# Editing a minibinder against a MerR-type HTH protein

The target, an HTH merR-type domain-containing protein from Chromatiaceae: MQALQLRERAGCAEAERKAWERVGVLVAMRPAAGTGVHAQYDDANLVAALIAMEMKRMGVTASRYAAAFSALHTWLRARSSLDWPRYRVFMAPGRTEFQRSGEPTATALAGFSLDLKPLCARLFGDKRPEPLQRALPLPLGAVR

The starting minibinder, 77 residues long: GEEAFEKAFERIRNDSGWPREELAAILSPEQQAEFYRQLRKQGYEAFKKYGFKSKGEFLFWLANQAEALLKLVKAAQ

A model of the two together, with the target as the first chain:
């Protein structure tokens, strides 16, 4: 997506987008170049922008978390975006951890713990699952 | 069209580790095949019924549908 689409979807100002890119919170997949060549961002950048917006709402400077955002970008791109909603991310300056939803938190250190599912819902829409058809021919007594 | 749906469905089946790991813990291979058959059917009906804005929106919806179906299977355990 272009920088304007990223800003509109994340709800951030152009000054914030530029500042975040300078410090590595955002990492353009294709940087802006010359006349008519706009910066291109992927879905991982939109996740990073939404997290940075949450940090901003809490009065936290996202640039202090530059190393944590670098780890976030690496982790998100190492797997399918289909798997992202199943995880929580824990972020502290210089540390990022990912835990499956429903697993106990492994650390008591100060930081931000953010469920990725609501963020993915904001990215991809909030259409509810269809009511399930009761056509499961899986007799439970026969399950191993 | 239908080709776009099949590509998206194959991504869930092949690229996401989440459903495979959970299904393998509680279902036989035959029952796992039935899970994906049901998910495919439900997904194709929704793909035709709804206007998804992007491939990502559809994939996210389909993953949530898979989660809802898996919860039903688990609750019936």
């Amino acid at each position: 997506m272009q920088a304007l689409q990223l800003r509109e979807r994340a709800g951030c100002a152009e000054a914030e987008r530029k500042a975040w890119e300078r410090v590595g919170v955002l990492v353009a997949m294709r940087p802006a170049a010359g006349t008519g060549v706009h910066a291109q961002y992927d879905d991982a950048n939109l996740v990073a922008a939404l997290i940075a917006m949450e940090m901003k709402r809490m009065g936290v400077t996202a640039s202090r978390y530059a190393a944590a955002f670098s780890a976030l970008h690496t982790w998100l791109r190492a797997r399918s975006s289909l798997d992202w909603p199943r995880y929580r991310v824990f972020m502290a300056p210089g540390r990022t951890e990912f835990q499956r939803s429903g697993e106990p938190t492994a650390t008591a250190l100060a930081g931000f713990s953010l469920d990725l599912k609501p963020l993915c819902a904001r990215l991809f829409g909030d259409k509810r699952p269809e009511p399930l058809q009761r056509a499961l021919p899986l007799p439970l007594g026969a399950v191993r | 069209g239908e080709e776009a749906f099949e590509k998206a469905f194959e991504r869930i089946r092949n690229d996401s580790g989440w459903p495979r790991e959970e299904l393998a813990a509680i279902l036989s291979p035959e029952q796992q095949a039935e899970f994906y058959r049901q998910l495919r059917k439900q997904g194709y009906e929704a793909f035709k019924k709804y206007g998804f804005k992007s491939k990502g929106e559809f994939l996210f919806w389909l993953a949530n549908q898979a989660e809802a179906l898996l919860k039903l299977v688990k609750a019936a355990q």

The site centres on two stretches of the target: Arg79 to Tyr87, and a helix and long loop running from Lys117 to Val143. All structures and binding outcomes here are computed, not measured.

Each round edits the reference, the best design so far. Edits carry forward only when they improve on it.

## E22S

Binder Glu22, in helix 2, has no assignable contacts because the starting design cannot be placed reliably. Is binding diminished in the E22S variant?

Yes, it is predicted to be. Placement stays uncertain, so contacts offer no explanation.

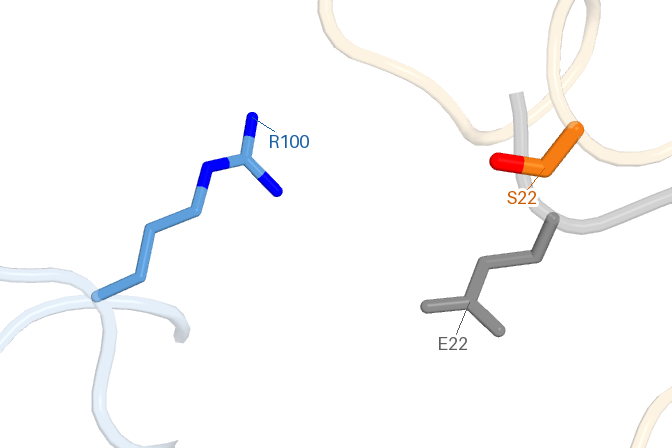
E22S beside target Arg100, with the old side chain gray, the new one orange and the target blue. In every panel, a dashed line is a polar contact in that particular model; the text goes by what most predictions agree on, which may be fewer bonds.

## S16N/F60E

Binder Ser16 lies in a loop and Phe60 in helix 4, neither with known partners. If the reference acquired S16N/F60E, which way would binding move?

Downward, the prediction suggests. The binder remains unplaced; trading an aromatic ring for a charge may remove useful hydrophobic surface.

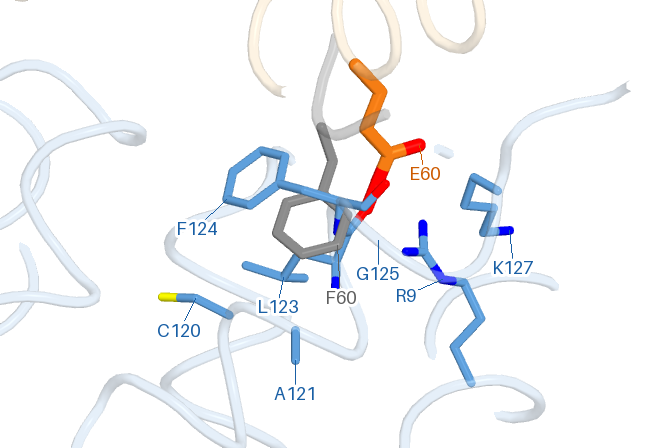
F60E with target residues including Cys120, Ala121 and Phe124.

## E22R/E57P

The partners of binder Glu22 and of Glu57, in helix 4, are likewise unknown. Is E22R/E57P positive, negative or null for affinity?

Negative, as modelled, again without reliable docking. Proline may disturb the helix, but the charge reversal could also be responsible.

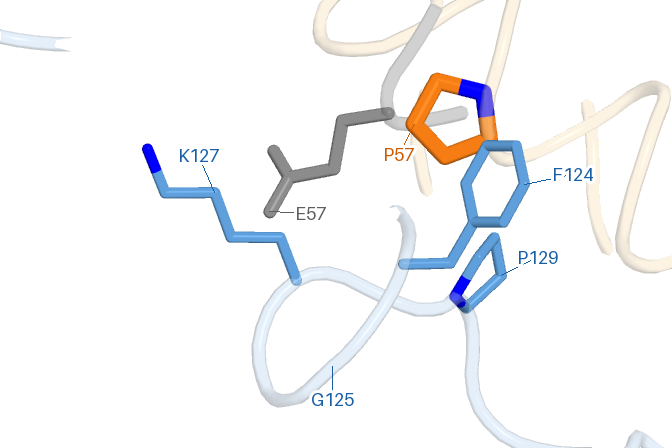
E57P with target Phe124, Gly125, Lys127 and Pro129.

## Y50E/E57Q/A63G

Tyr50 sits in helix 3 of the still unplaced binder, Glu57 and Ala63 in helix 4. Does the Y50E/E57Q/A63G variant bind more tightly or more loosely?

More tightly, by prediction, and it becomes the reference. A defined complex appears: binder Glu50 forms a salt bridge with target Lys127, despite the nearby like charge of target Glu130. Binder Gln57 hydrogen-bonds to the target's Gly125 backbone, and the binder's Gly63 backbone to target Arg86. Glycine may allow a closer approach, though no edit earns credit alone.

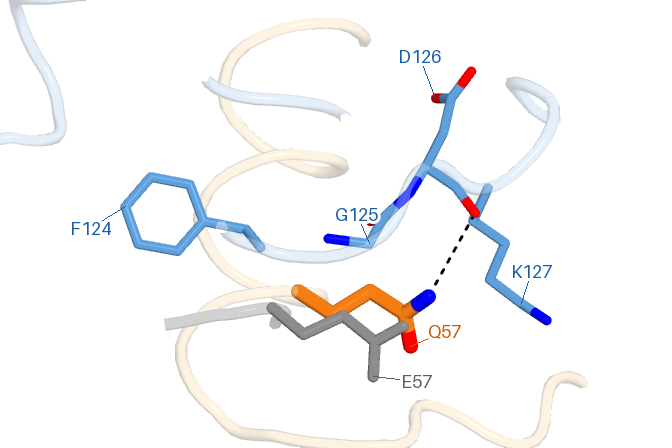
E57Q with target Phe124 through Lys127.

## E34A

Binder Glu34, in helix 3, grazes target Leu138 and Pro139. What does E34A do to affinity?

It raises predicted affinity and is kept. The alanine rests against target Leu140, and this nonpolar stretch probably prefers a methyl group to a carboxylate.

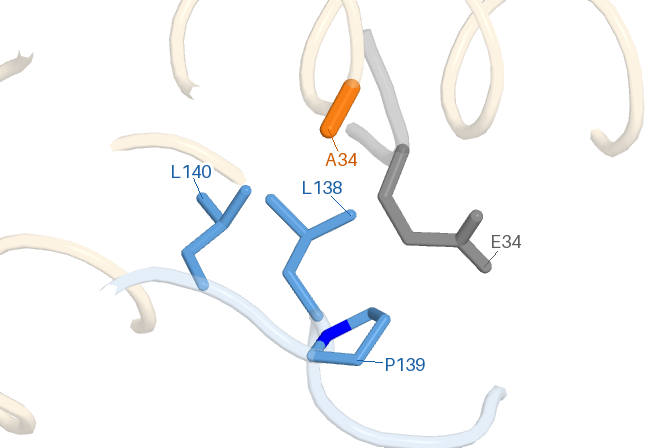
E34A with target Leu138, Pro139 and Leu140.

## A68Q

Binder Ala68, in helix 4, lies against target Leu132. Does A68Q diminish binding?

No, computed binding is about the same, and the reference stands. Glutamine keeps that contact, apparently adding little.

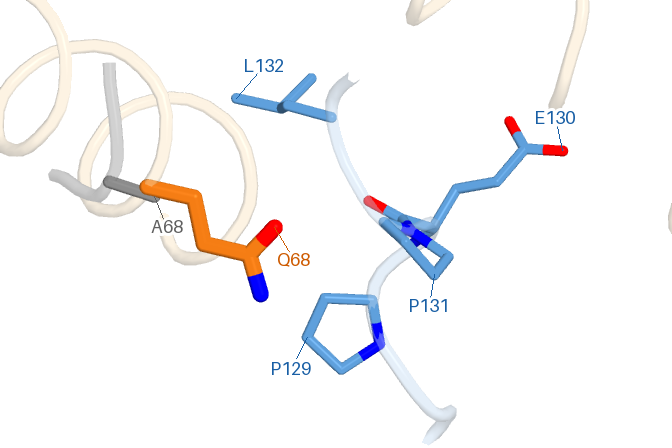
A68Q with target Pro129 through Leu132.

## N64D

Binder Asn64, in helix 4, hydrogen-bonds to target Arg86. Were the reference to acquire N64D, where would binding go?

Sharply downward in the prediction, although the aspartate forms salt bridges with target Arg86, Lys117 and Arg128. Binder Gln57 and Gln65 lose hydrogen bonds to the target loop's backbone. Perhaps the ion pairs cannot repay those losses and the cost of stripping water from a charge.

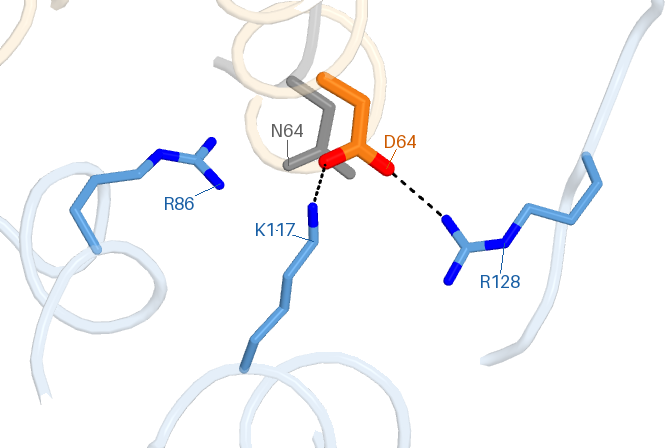
N64D with target Arg86, Lys117 and Arg128.

## R11Y/L59E

Binder Arg11, in helix 1, brushes target Leu82, while binder Leu59, in helix 4, packs against it. Would you rate R11Y/L59E positive, negative or null?

Positive for predicted affinity, so both edits stay. The tyrosine lies over target Arg79, Ser80 and Asp83, hydrogen-bonding to Asp83 and the Ser80 backbone. The glutamate also bonds to target Ser80, and binder Trp18 now covers target Leu82. Together the edits seem to satisfy the polar rim around that leucine.

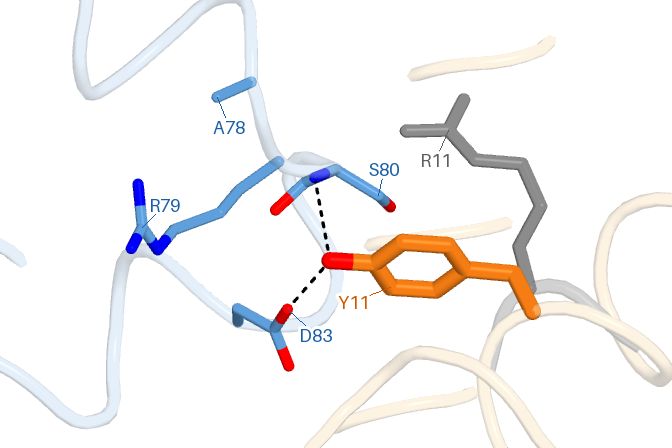
R11Y with target Arg79, Ser80 and Asp83, the old binder overlaid on the new pose.

## K41W/F52E

Binder Lys41, in helix 3, scarcely reaches target Leu136, and the binder's loop residue Phe52 has no lasting contact. Is K41W/F52E a tighter or looser binder than the reference?

Looser, as modelled. Neither new residue engages the target steadily, and hydrogen bonds to target Arg86 and the Phe124 backbone disappear, suggesting an indirect effect.

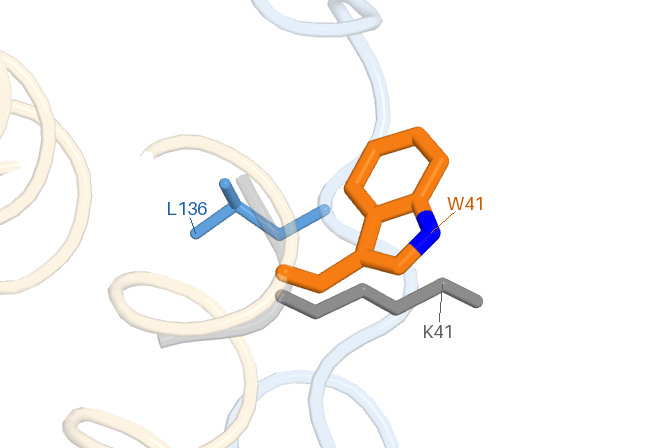
K41W with target Leu136.

## K53R/G56A/E59A

The binder's loop residue Lys53 has no steady partner. In helix 4, its Gly56 backbone hydrogen-bonds to target Ser81, and its Glu59 to target Ser80. What does K53R/G56A/E59A do to affinity?

It greatly reduces predicted affinity, and reliable docking is lost. A methyl at binder position 56 may crowd the target, or alanine at 59 may be too short to reach it.

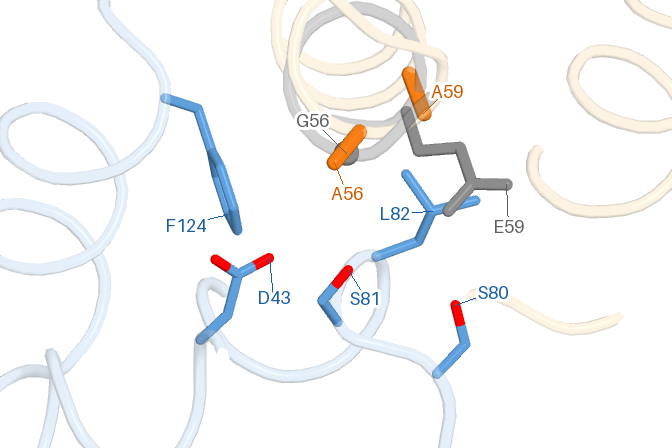
G56A/E59A with target Asp43, Ser80, Ser81, Leu82 and Phe124.

## I12F

Binder Ile12, in helix 1, leans on target Leu82. Is binding diminished with I12F?

Yes, according to the prediction. The ring still meets that leucine, but the binder loses a salt bridge to target Arg100 and hydrogen bonds to target Arg86. The extra bulk may displace neighbouring contacts.

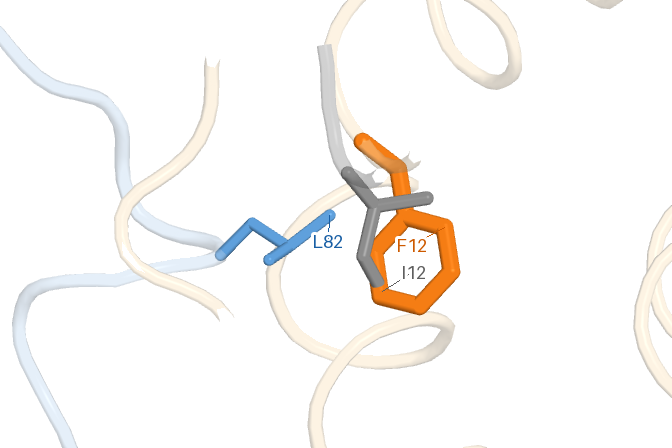
I12F with target Leu82.

## I12V/R13K/P19L

Binder Ile12 touches target Leu82, whereas binder Arg13 (helix 1) and Pro19 (helix 2) lack steady partners. If the reference took on I12V/R13K/P19L, which way would binding move?

Upward, as computed, and all three carry forward. Valine keeps the contact, and the new leucine skims target Asp83. Binder Tyr11 gives up hydrogen bonds, but the binder's backbone gains them, from Asp15 to target Ser80 and from Gly17 and Trp18 to target Asp83. The smaller valine or the removal of proline may let this segment settle closer.

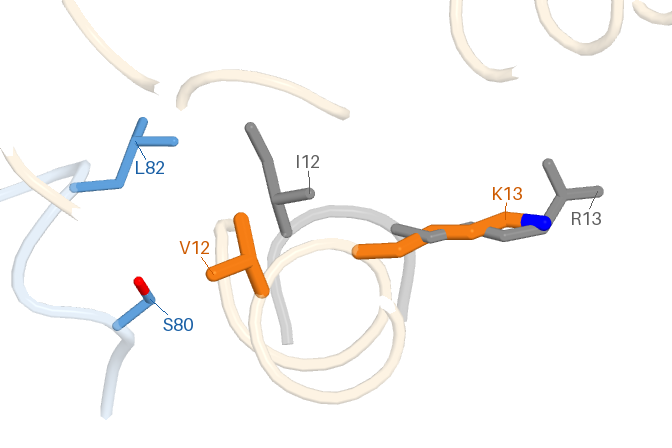
I12V/R13K with target Ser80 and Leu82, the old binder overlaid on the new pose.

## E50Y/G63P

Binder Glu50 pairs with target Lys127, and the binder's Gly63 backbone bonds to target Arg86. Is E50Y/G63P positive, negative or null?

Strongly negative for predicted affinity. The binder shifts, the tyrosine meets target Leu132, and the proline hardly reaches target Arg86. Losing the salt bridge and straining helix 4 could both contribute.

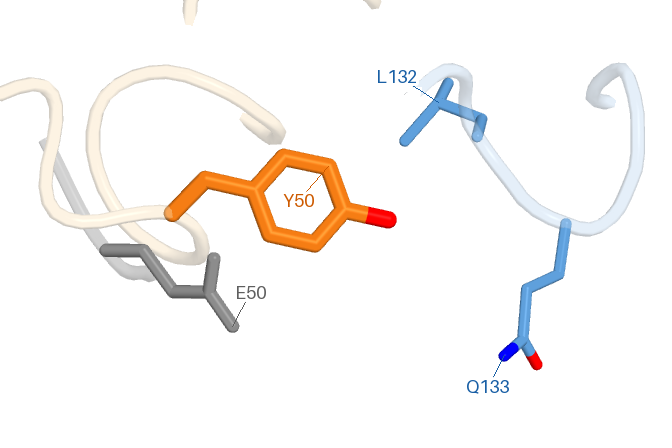
E50Y with target Leu132 and Gln133, the old binder overlaid on the new pose.

## A46T/F60V

Binder Ala46, in helix 3, grazes target Glu130. Binder Phe60 nestles among target Pro85, Cys120, Ala121, Phe124 and Gly125. Does A46T/F60V make binding tighter or looser?

Far looser, by prediction. The threonine remains peripheral, while the valine retains only target Pro85 and Phe124, probably underfilling this hydrophobic patch.

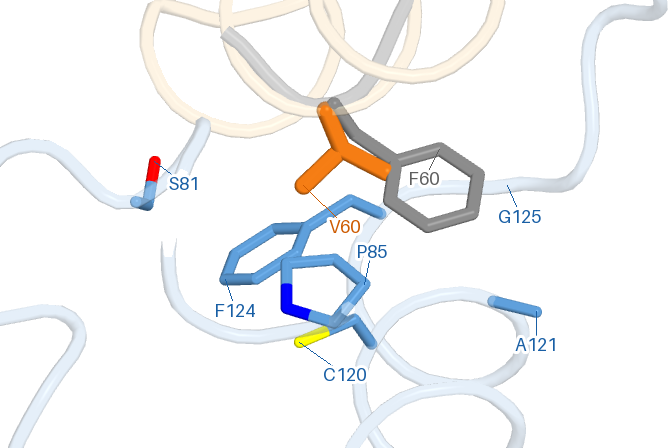
F60V with target Pro85, Cys120, Ala121, Phe124 and Gly125.

## L62W/E67R

In the binder's helix 4, Leu62 contacts target Leu82, and Glu67 forms a salt bridge with target Arg86. What happens to affinity with L62W/E67R?

Predicted affinity falls steeply, and the binder can no longer be placed with confidence. Tryptophan may be too bulky, and arginine may repel target Arg86.

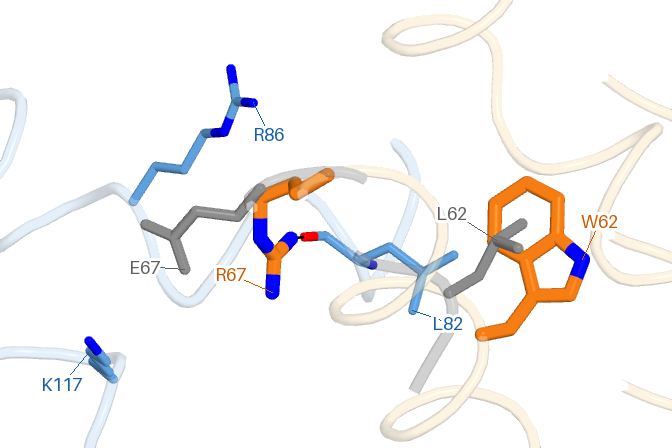
L62W/E67R with target Leu82, Arg86 and Lys117.

## D15I/F60L

Binder Asp15, in helix 1, bonds backbone to backbone with target Ser80, while binder Phe60 covers the patch around target Phe124. Is binding diminished by D15I/F60L?

Yes, modelled binding is much weaker. The isoleucine touches target Arg79 and Ser80 without the backbone bond, and the leucine reaches only target Cys120 and Phe124. This again suggests that the ring matters, although it was never changed alone.

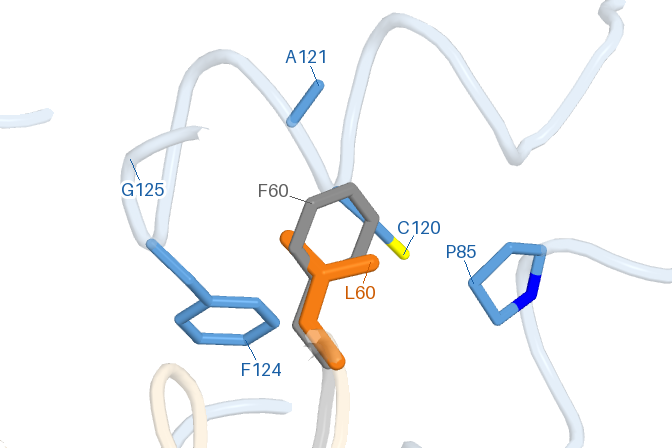
F60L with target Pro85, Cys120, Ala121, Phe124 and Gly125.

## Q65K/A68Q

Binder Gln65, in helix 4, touches target Pro129 and Glu130 and bonds to the latter's backbone. Binder Ala68 meets target Leu132. With Q65K/A68Q, which way would binding move?

Upward, the prediction indicates, and both edits are kept. The lysine stays on target Pro129, while binder Gln68 takes over the backbone bond and contacts target Pro129 and Leu132. Since A68Q alone changed little, the gain probably comes from Q65K or the pairing.

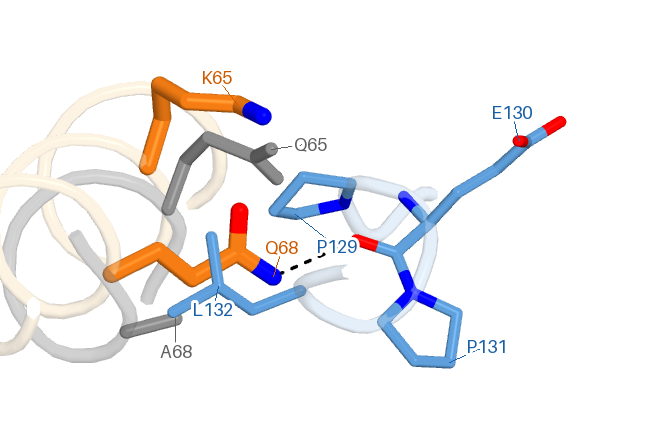
Q65K/A68Q with target Pro129 through Leu132.

## What this target wants from a binder

The best design overall: GEEAFEKAFEYVKNDSGWLREELAAILSPEQQAAFYRQLRKQGYEAFKKEGFKSKGQFEFWLGNKAEQLLKLVKAAQ

It carries R11Y/I12V/R13K/P19L/E34A/Y50E/E57Q/L59E/A63G/Q65K/A68Q and is predicted to bind far better than the start, with a confidently modelled interface.

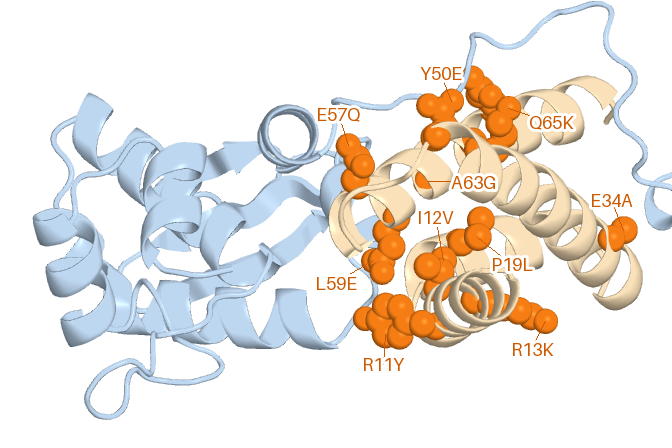
The final complex, with the target pale blue, the binder pale orange and changed side chains as orange spheres.

The predictions favor an interface built on binder helix 4, with aromatic Phe60 on the patch around target Phe124 and glycines at 56 and 63, where the backbone meets the target. They favor binder glutamates at 50, 59 and 67, facing target Lys127, Ser80 and Arg86 respectively, and the binder pair Lys65 and Gln68 along the target loop.

Around target Ser80 to Asp83, they favor binder Tyr11 and Trp18, a modest aliphatic residue at 12 and backbone hydrogen bonds. Binder Glu21 and Glu22 complement target Arg100, and alanine suits binder position 34.

The predictions argue against phenylalanine at binder position 12 and aspartate at 64, despite its salt bridges. Less directly, because these edits came in groups, they discourage shrinking Phe60, putting proline in helix 4, enlarging position 56 or 62, and reversing the charge at 67.